Fitting a nanobody to a Stephania RNase III domain-containing protein

The nanobody covers a patch of helices and an adjoining proline-rich loop on an RNase III domain-containing protein from Stephania. The surface mixes nonpolar side chains with asparagines, serines and a lysine. Every statement about binding here rests on prediction, and the structures too are computed rather than measured.

Target: MKLSPILFLLSLASLSSLAHGRSSPFDLALQSLQAKIEYKFVNIDLLRRAATHSSYSRANNRALSVLGSNLLSTIASLRCLDNNIDATPLDLSRAIVNADSVANCAAVGFSLGLDEVIRVAAAETDSKSPSIVCGAFRAVLGAVALDSGKLDRAAEVFWALSPPKPSDV

Starting nanobody: QVQLVESGGGLVQPGRSLRLSCAASGYTVSLYIMAWYRQAPGKQRELVASIARDGSTYYADSVKGRFTISRDNGKNTVYLQMNSLKPEDTAVYYCNVVFDGYWGQGTQVTVSS

Backbone model:
Amino acid sequence: MKLSPILFLLSLASLSSLAHGRSSPFDLALQSLQAKIEYKFVNIDLLRRAATHSSYSRANNRALSVLGSNLLSTIASLRCLDNNIDATPLDLSRAIVNADSVANCAAVGFSLGLDEVIRVAAAETDSKSPSIVCGAFRAVLGAVALDSGKLDRAAEVFWALSPPKPSDV
Amino acid sequence: QVQLVESGGGLVQPGRSLRLSCAASGYTVSLYIMAWYRQAPGKQRELVASIARDGSTYYADSVKGRFTISRDNGKNTVYLQMNSLKPEDTAVYYCNVVFDGYWGQGTQVTVSS
Repeated sequence: MKLSPILFLLSLASLSSLAHGRSSPFDLALQSLQAKIEYKFVNIDLLRRAATHSSYSRANNRALSVLGSNLLSTIASLRCLDNNIDATPLDLSRAIVNADSVANCAAVGFSLGLDEVIRVAAAETDSKSPSIVCGAFRAVLGAVALDSGKLDRAAEVFWALSPPKPSDV
Repeated sequence: QVQLVESGGGLVQPGRSLRLSCAASGYTVSLYIMAWYRQAPGKQRELVASIARDGSTYYADSVKGRFTISRDNGKNTVYLQMNSLKPEDTAVYYCNVVFDGYWGQGTQVTVSS
């Protein structure tokens, strides 16, 4: 099938424009993820980065994951003291370790379907690894904080996924 | 009181089944992401299965097709049906709300001939 030069140019420009505006399977997964966490990104490239393992690209989730881990530690500390103002530093340390543990972090990531969203390179990098899923979940929280400019917004995403249990006090 | 109590563990032969129960009091399990974890001696606690608030489930590859997580909202209880048990499933099993920092004693599952 031959295209005229004008139709060919329009087709290329259209595909380039549509490919940039069209949702790839990855971009469709990011739209679904935004719905699940009840947050719509202003800069979607932050969420793309959050869902990108270091094996896949230099633009990856490692730094965002550090930010997300710090957010989880802060949230865990706040919850611990809100539940018991007399909590010891050891109680806080235990709460932080448990809240930011790979097991807990990965459980949320799996329930969000992050294992099917995360981009990884090659068959040797397992996107279903708990540590990789956990890293992406942390990075999503970090991406929300960065995109919104508000630590509280990332905390709201976390609380929507894991509402506070009733307090004994 | 806010509590989660695991039960249903035991010693069974390979190929047999067990059903674990996680009874909650002081809160409603359907409002949380609930998960089953296991910890074998000398190993870190690992995710086995989770059930999201909308009822969707996830399973570790090592248990997929053999284990089923479920929830009975009337009894405020989460279950783990474990079929075709293998020696490598031997562990203490814990149920918890995701992000909760307090663990119960768990329930021991031992799969041995």

Numbering runs sequentially along each chain, not by an antibody scheme. Each step mutates the parent sequence, the best nanobody so far. Residues belong to the nanobody unless marked as the target's.

Problem 1. What follows from R to L at position 53 (CDR2) and G to S at position 101 (CDR3)?

Solution. Computed binding goes down. S101 settles against target N98, but L53 loses the arginine's hydrogen bond to the target's A160 backbone, which may outweigh that gain.

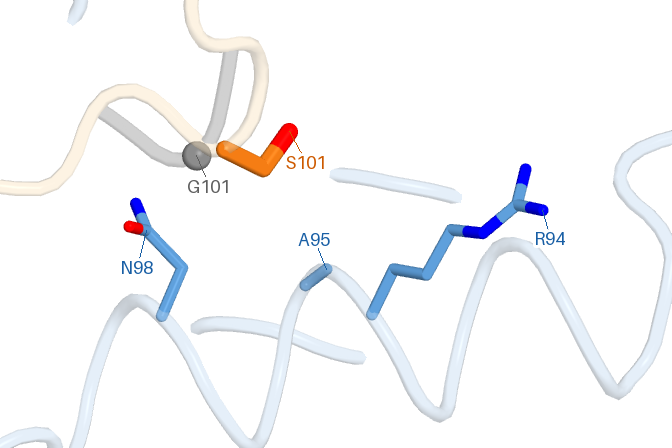
G to S at position 101 near target R94, A95 and N98, with the old residue gray, the new orange and the target blue. Each close-up shows one of several predicted models, with close polar atoms joined by dashes; the description keeps to bonds found in a majority of the models.

Problem 2. How do A to L at position 35 (CDR1) and Y to P at position 58 (CDR2) fare?

Solution. Computed binding goes down sharply, and the nanobody cannot be placed reliably. A35 has no steady target contact, whereas Y58 lies against target F110. Losing that aromatic pairing may hurt, as may leucine's bulk.

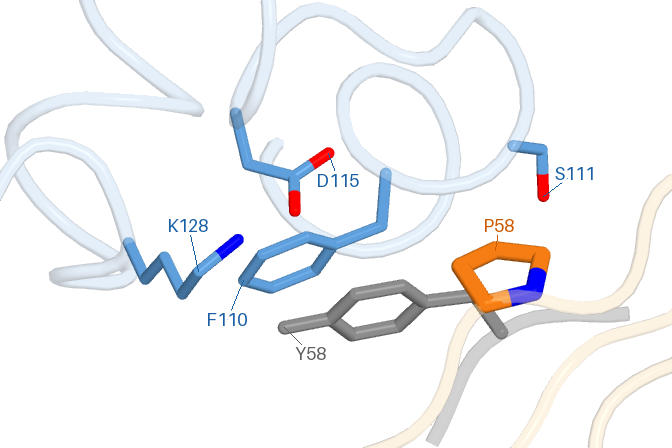
Y to P at position 58 near target F110 and S111.

Problem 3. What does G to E at position 101 do alone?

Solution. It is predicted to boost binding and joins the parent sequence. Glycine only grazes target N98, while glutamate rests against target A95 and N98, so its longer reach probably helps.

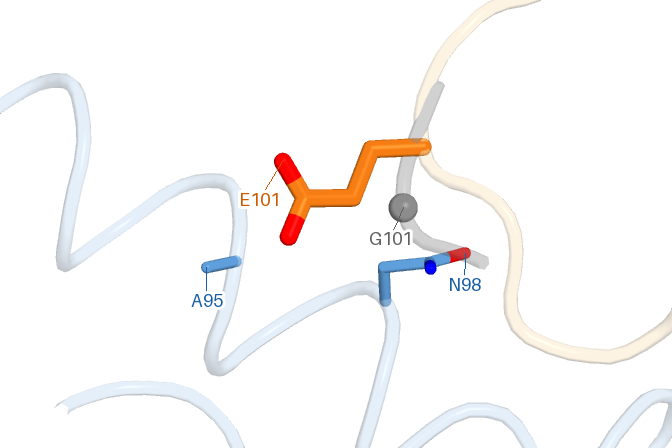
G to E at position 101 near target A95 and N98.

Problem 4. What about Y to H at position 32 and I to L at 33 (CDR1), Y to N at 58, and V to A at 98 (CDR3)?

Solution. They are predicted to diminish binding greatly, leaving no trustworthy complex. In the parent sequence, Y32 lines target P163 to K165, I33 meets target V108, Y58 target F110, and V98 target N104 and A107. Smaller side chains plausibly thin this packing.

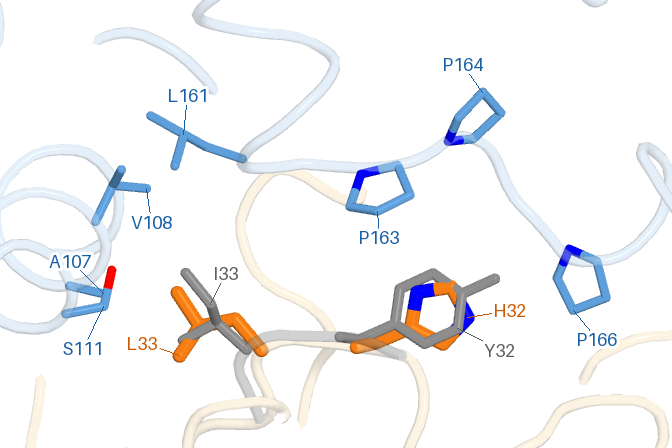
Y to H at position 32 and I to L at 33 near target V108 and P163.

Problem 5. Does G to L at position 26 (CDR1) matter?

Solution. Computed binding goes down. Leucine merely brushes target P166 and V169, while framework V2 loses target K165, P166 and D168. Despite contacts gained elsewhere, the bulk may push the nanobody's N-terminus aside.

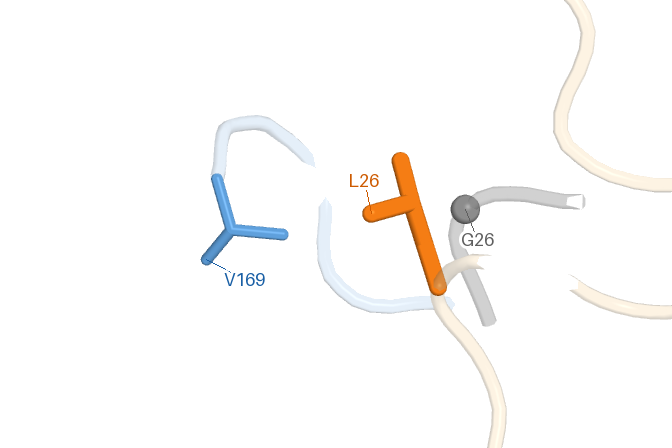
G to L at position 26 near target V169.

Problem 6. What comes of Y to Q at position 27 (CDR1) and E to S at position 101?

Solution. The pair is predicted to diminish binding steeply. Q27 keeps target P166 but loses target K165, and S101 gives up glutamate's packing. A ring may cradle the lysine's long chain better than an amide does.

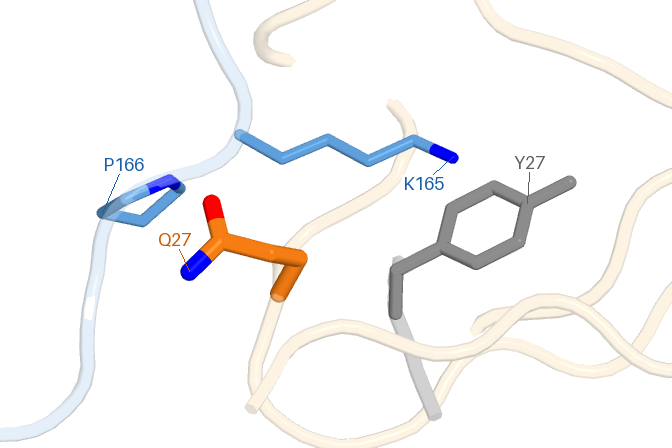
Y to Q at position 27 near target K165 and P166.

Problem 7. What happens with L to E at position 31 (CDR1), A to S at 52 and S to T at 56 (CDR2), and E to G at 101?

Solution. Computed binding holds about level, and the parent sequence stays. Positions 31 and 56 remain peripheral, and S52 still meets target S111. G101 gives up its packing against target A95 and N98; the contacts do not explain what offsets this.

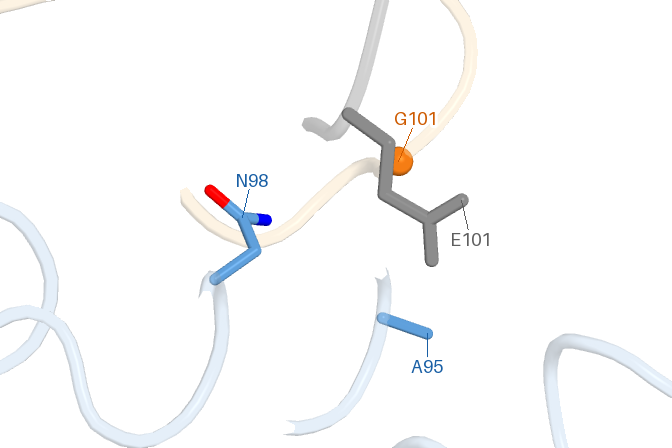
E to G at position 101 near target A95 and N98.

Problem 8. How do L to I at position 31 and Y to A at position 32 fare?

Solution. Computed binding goes up, and both are kept. I31 stays peripheral, and A32 loses tyrosine's packing and hydrogen bond with the target loop. However, Y27 now hydrogen-bonds to the target's P163 backbone, while framework L4 and Y37 press against target K165 and N104, respectively. Removing the ring may let its neighbours settle closer.

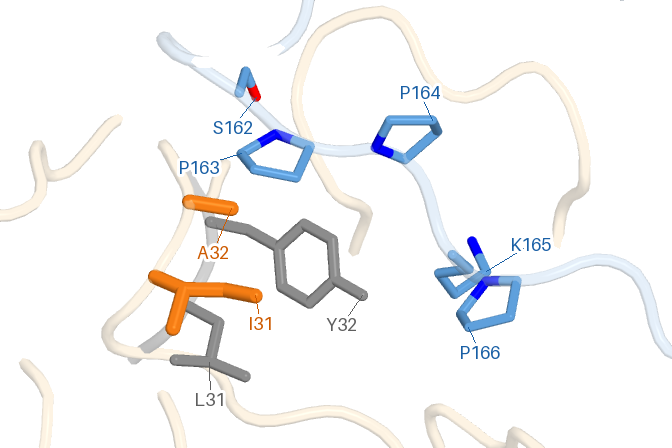
Y to A at position 32 and L to I at 31 near target S162 to P166.

Problem 9. What follows from A to S at position 32, I to L at 33, Y to T at 58, and N to G at 96 (CDR3)?

Solution. Computed binding goes far down, with no dependable placement. Possible causes include losing Y58's ring against target A107 and F110, and N96's hydrogen bond to target K165.

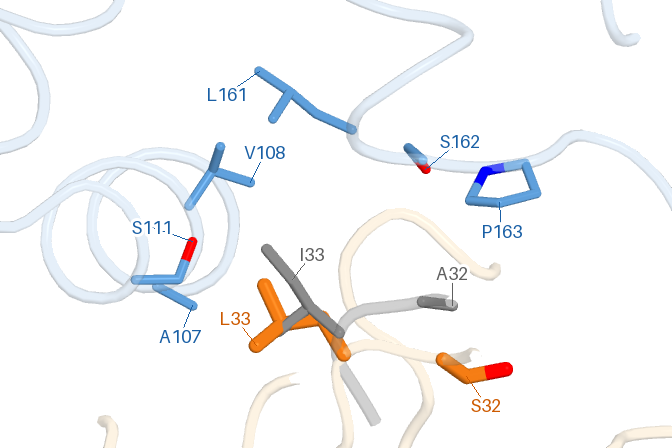
I to L at position 33 and A to S at 32 near target V108 and S162.

Problem 10. What about V to D at position 98 and F to I at position 99, both in CDR3?

Solution. They are predicted to diminish binding severely, and the new contacts are uncertain. In the parent sequence, V98 sits against target N104, and F99 reaches target residues including V108 and F158. Burying a charge beside this largely nonpolar patch is probably costly.

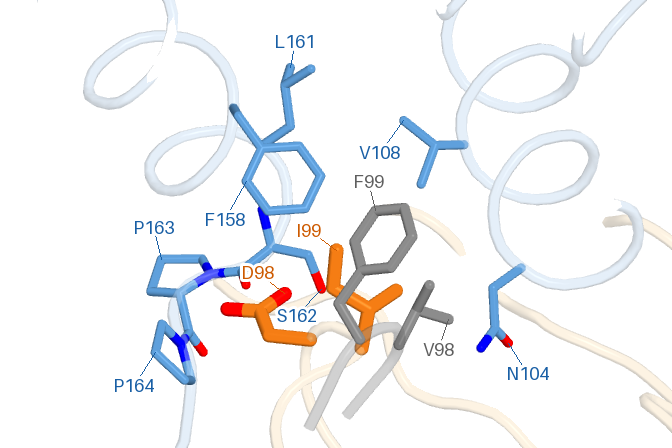
V to D at position 98 and F to I at 99, overlaid on the parent's pose near target N104 and F158.

Problem 11. What comes of R to K at position 53, S to V at 56, F to V at 99, and Y to R at 102 (CDR3)?

Solution. Together they are predicted to boost binding, and all carry forward. K53 keeps the bond to target A160 and adds packing against target L161, while V56 only skims target F110. V99 retains target A99 and F158 and gains target W159, though it sheds other contacts. R102 adds hydrogen bonds to the target's K165 and P166 backbone, despite the positive target R79 nearby. No single mutation can take the credit.

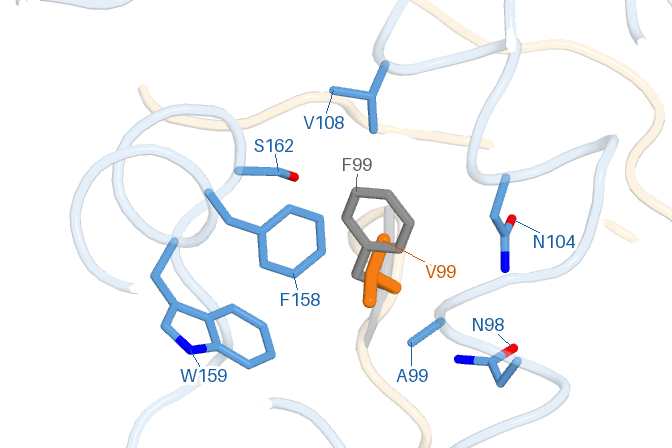
F to V at position 99 near target A99, F158 and W159.

Problem 12. Do I to L at position 33 and R to G at position 102 matter?

Solution. Computed binding is about unchanged, and neither is kept. L33 retains only target V108, and G102 loses arginine's bonds. New contacts from D100 to target P164 and from E101 to target K165 may compensate.

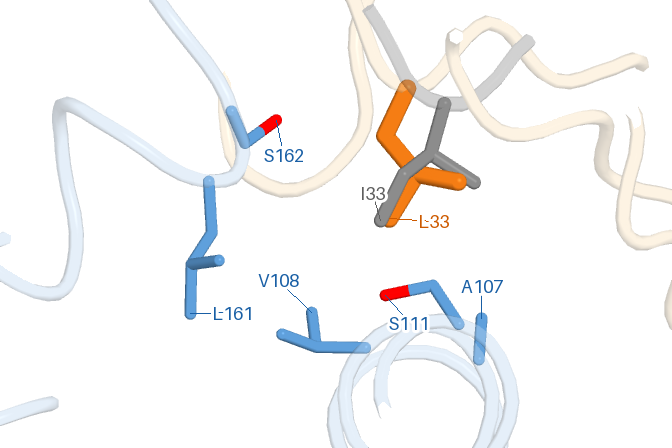
I to L at position 33 near target V108, S111 and S162.

Problem 13. What happens with Y to I at position 58 and R to L at position 102?

Solution. Computed binding goes down heavily, and no reliable complex emerges. Since glycine at 102 is tolerated in step 12, losing Y58's contact with target F110 and P130 seems the likelier cause.

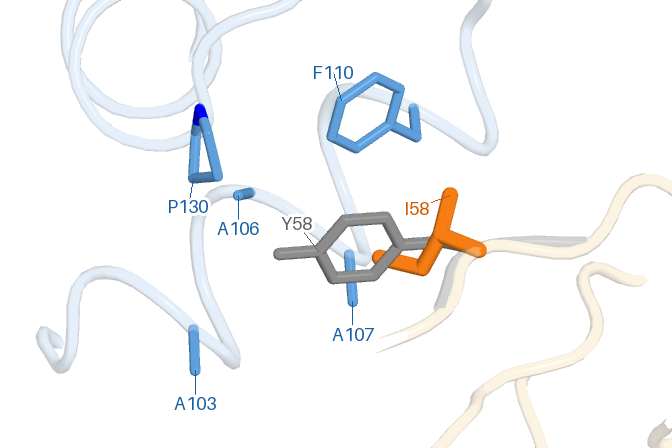
Y to I at position 58, overlaid on the parent's pose near target F110 and P130.

Problem 14. How do Y to F at position 27, A to M at 52, Y to V at 58, and R to L at 102 fare?

Solution. The set is predicted to diminish binding greatly, leaving the placement unclear. Y58's ring again disappears, F27 lacks the hydroxyl that probably bonds to target P163, and methionine may crowd target S111.

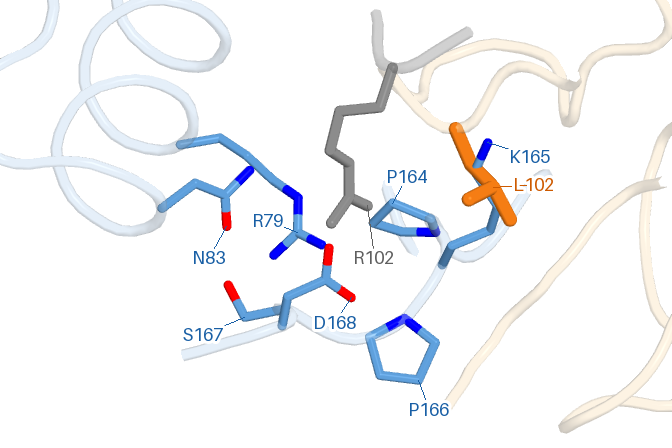
R to L at position 102, overlaid on the parent's pose near target R79 and K165.

Problem 15. What about I to V at position 31, S to Q at 50 (CDR2), A to V at 52, and V to R at 98?

Solution. Computed binding goes far down, without a credible complex. V98 fits against target N104 and A107, where a long, charged arginine probably cannot. Larger residues at 50 and 52 may also crowd that helix.

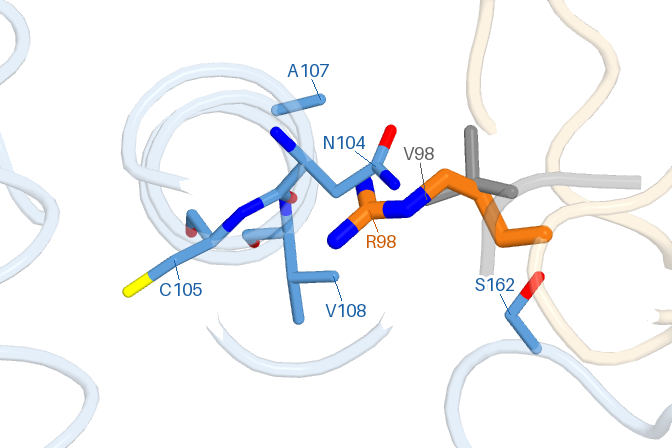
V to R at position 98, overlaid on the parent's pose near target N104 and A107.

Problem 16. What follows from Y to H at position 27 and D to E at position 100 (CDR3)?

Solution. The pair is predicted to diminish binding sharply. H27 keeps only target P166, and the longer E100 forms its salt bridge with target R79 instead of target K165. Both changes appear to loosen the hold on the target loop.

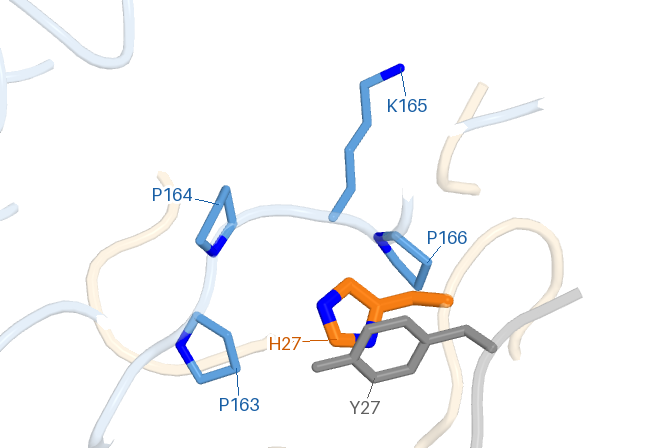
Y to H at position 27 near target P163 to P166.

The best design comes from step 11 and is predicted to bind far better than the start. It carries I31, A32, K53, V56, V99, E101 and R102.

Final nanobody: QVQLVESGGGLVQPGRSLRLSCAASGYTVSIAIMAWYRQAPGKQRELVASIAKDGVTYYADSVKGRFTISRDNGKNTVYLQMNSLKPEDTAVYYCNVVVDERWGQGTQVTVSS

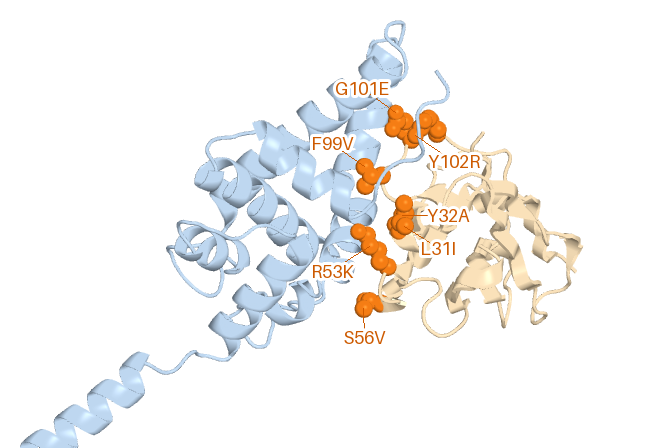
The final complex, target pale blue and nanobody pale orange, with mutated side chains as orange spheres.

On the target's helices, the predictions favor tyrosine at 58 against target F110, a compact nonpolar residue at 98 beside target N104 and A107, and a hydrophobic one at 99 toward target F158. Along the target loop, they favor Y27 for packing and hydrogen bonding, with N96 and D100 engaging target K165. A small residue at 32, a long hydrogen-bond donor at 53 and glutamate at 101 also suit, while 33 and 102 allow some variation. The predictions disfavor leucine at 26, charge at 98, and replacing Y27 or Y58, though only the first is tested alone.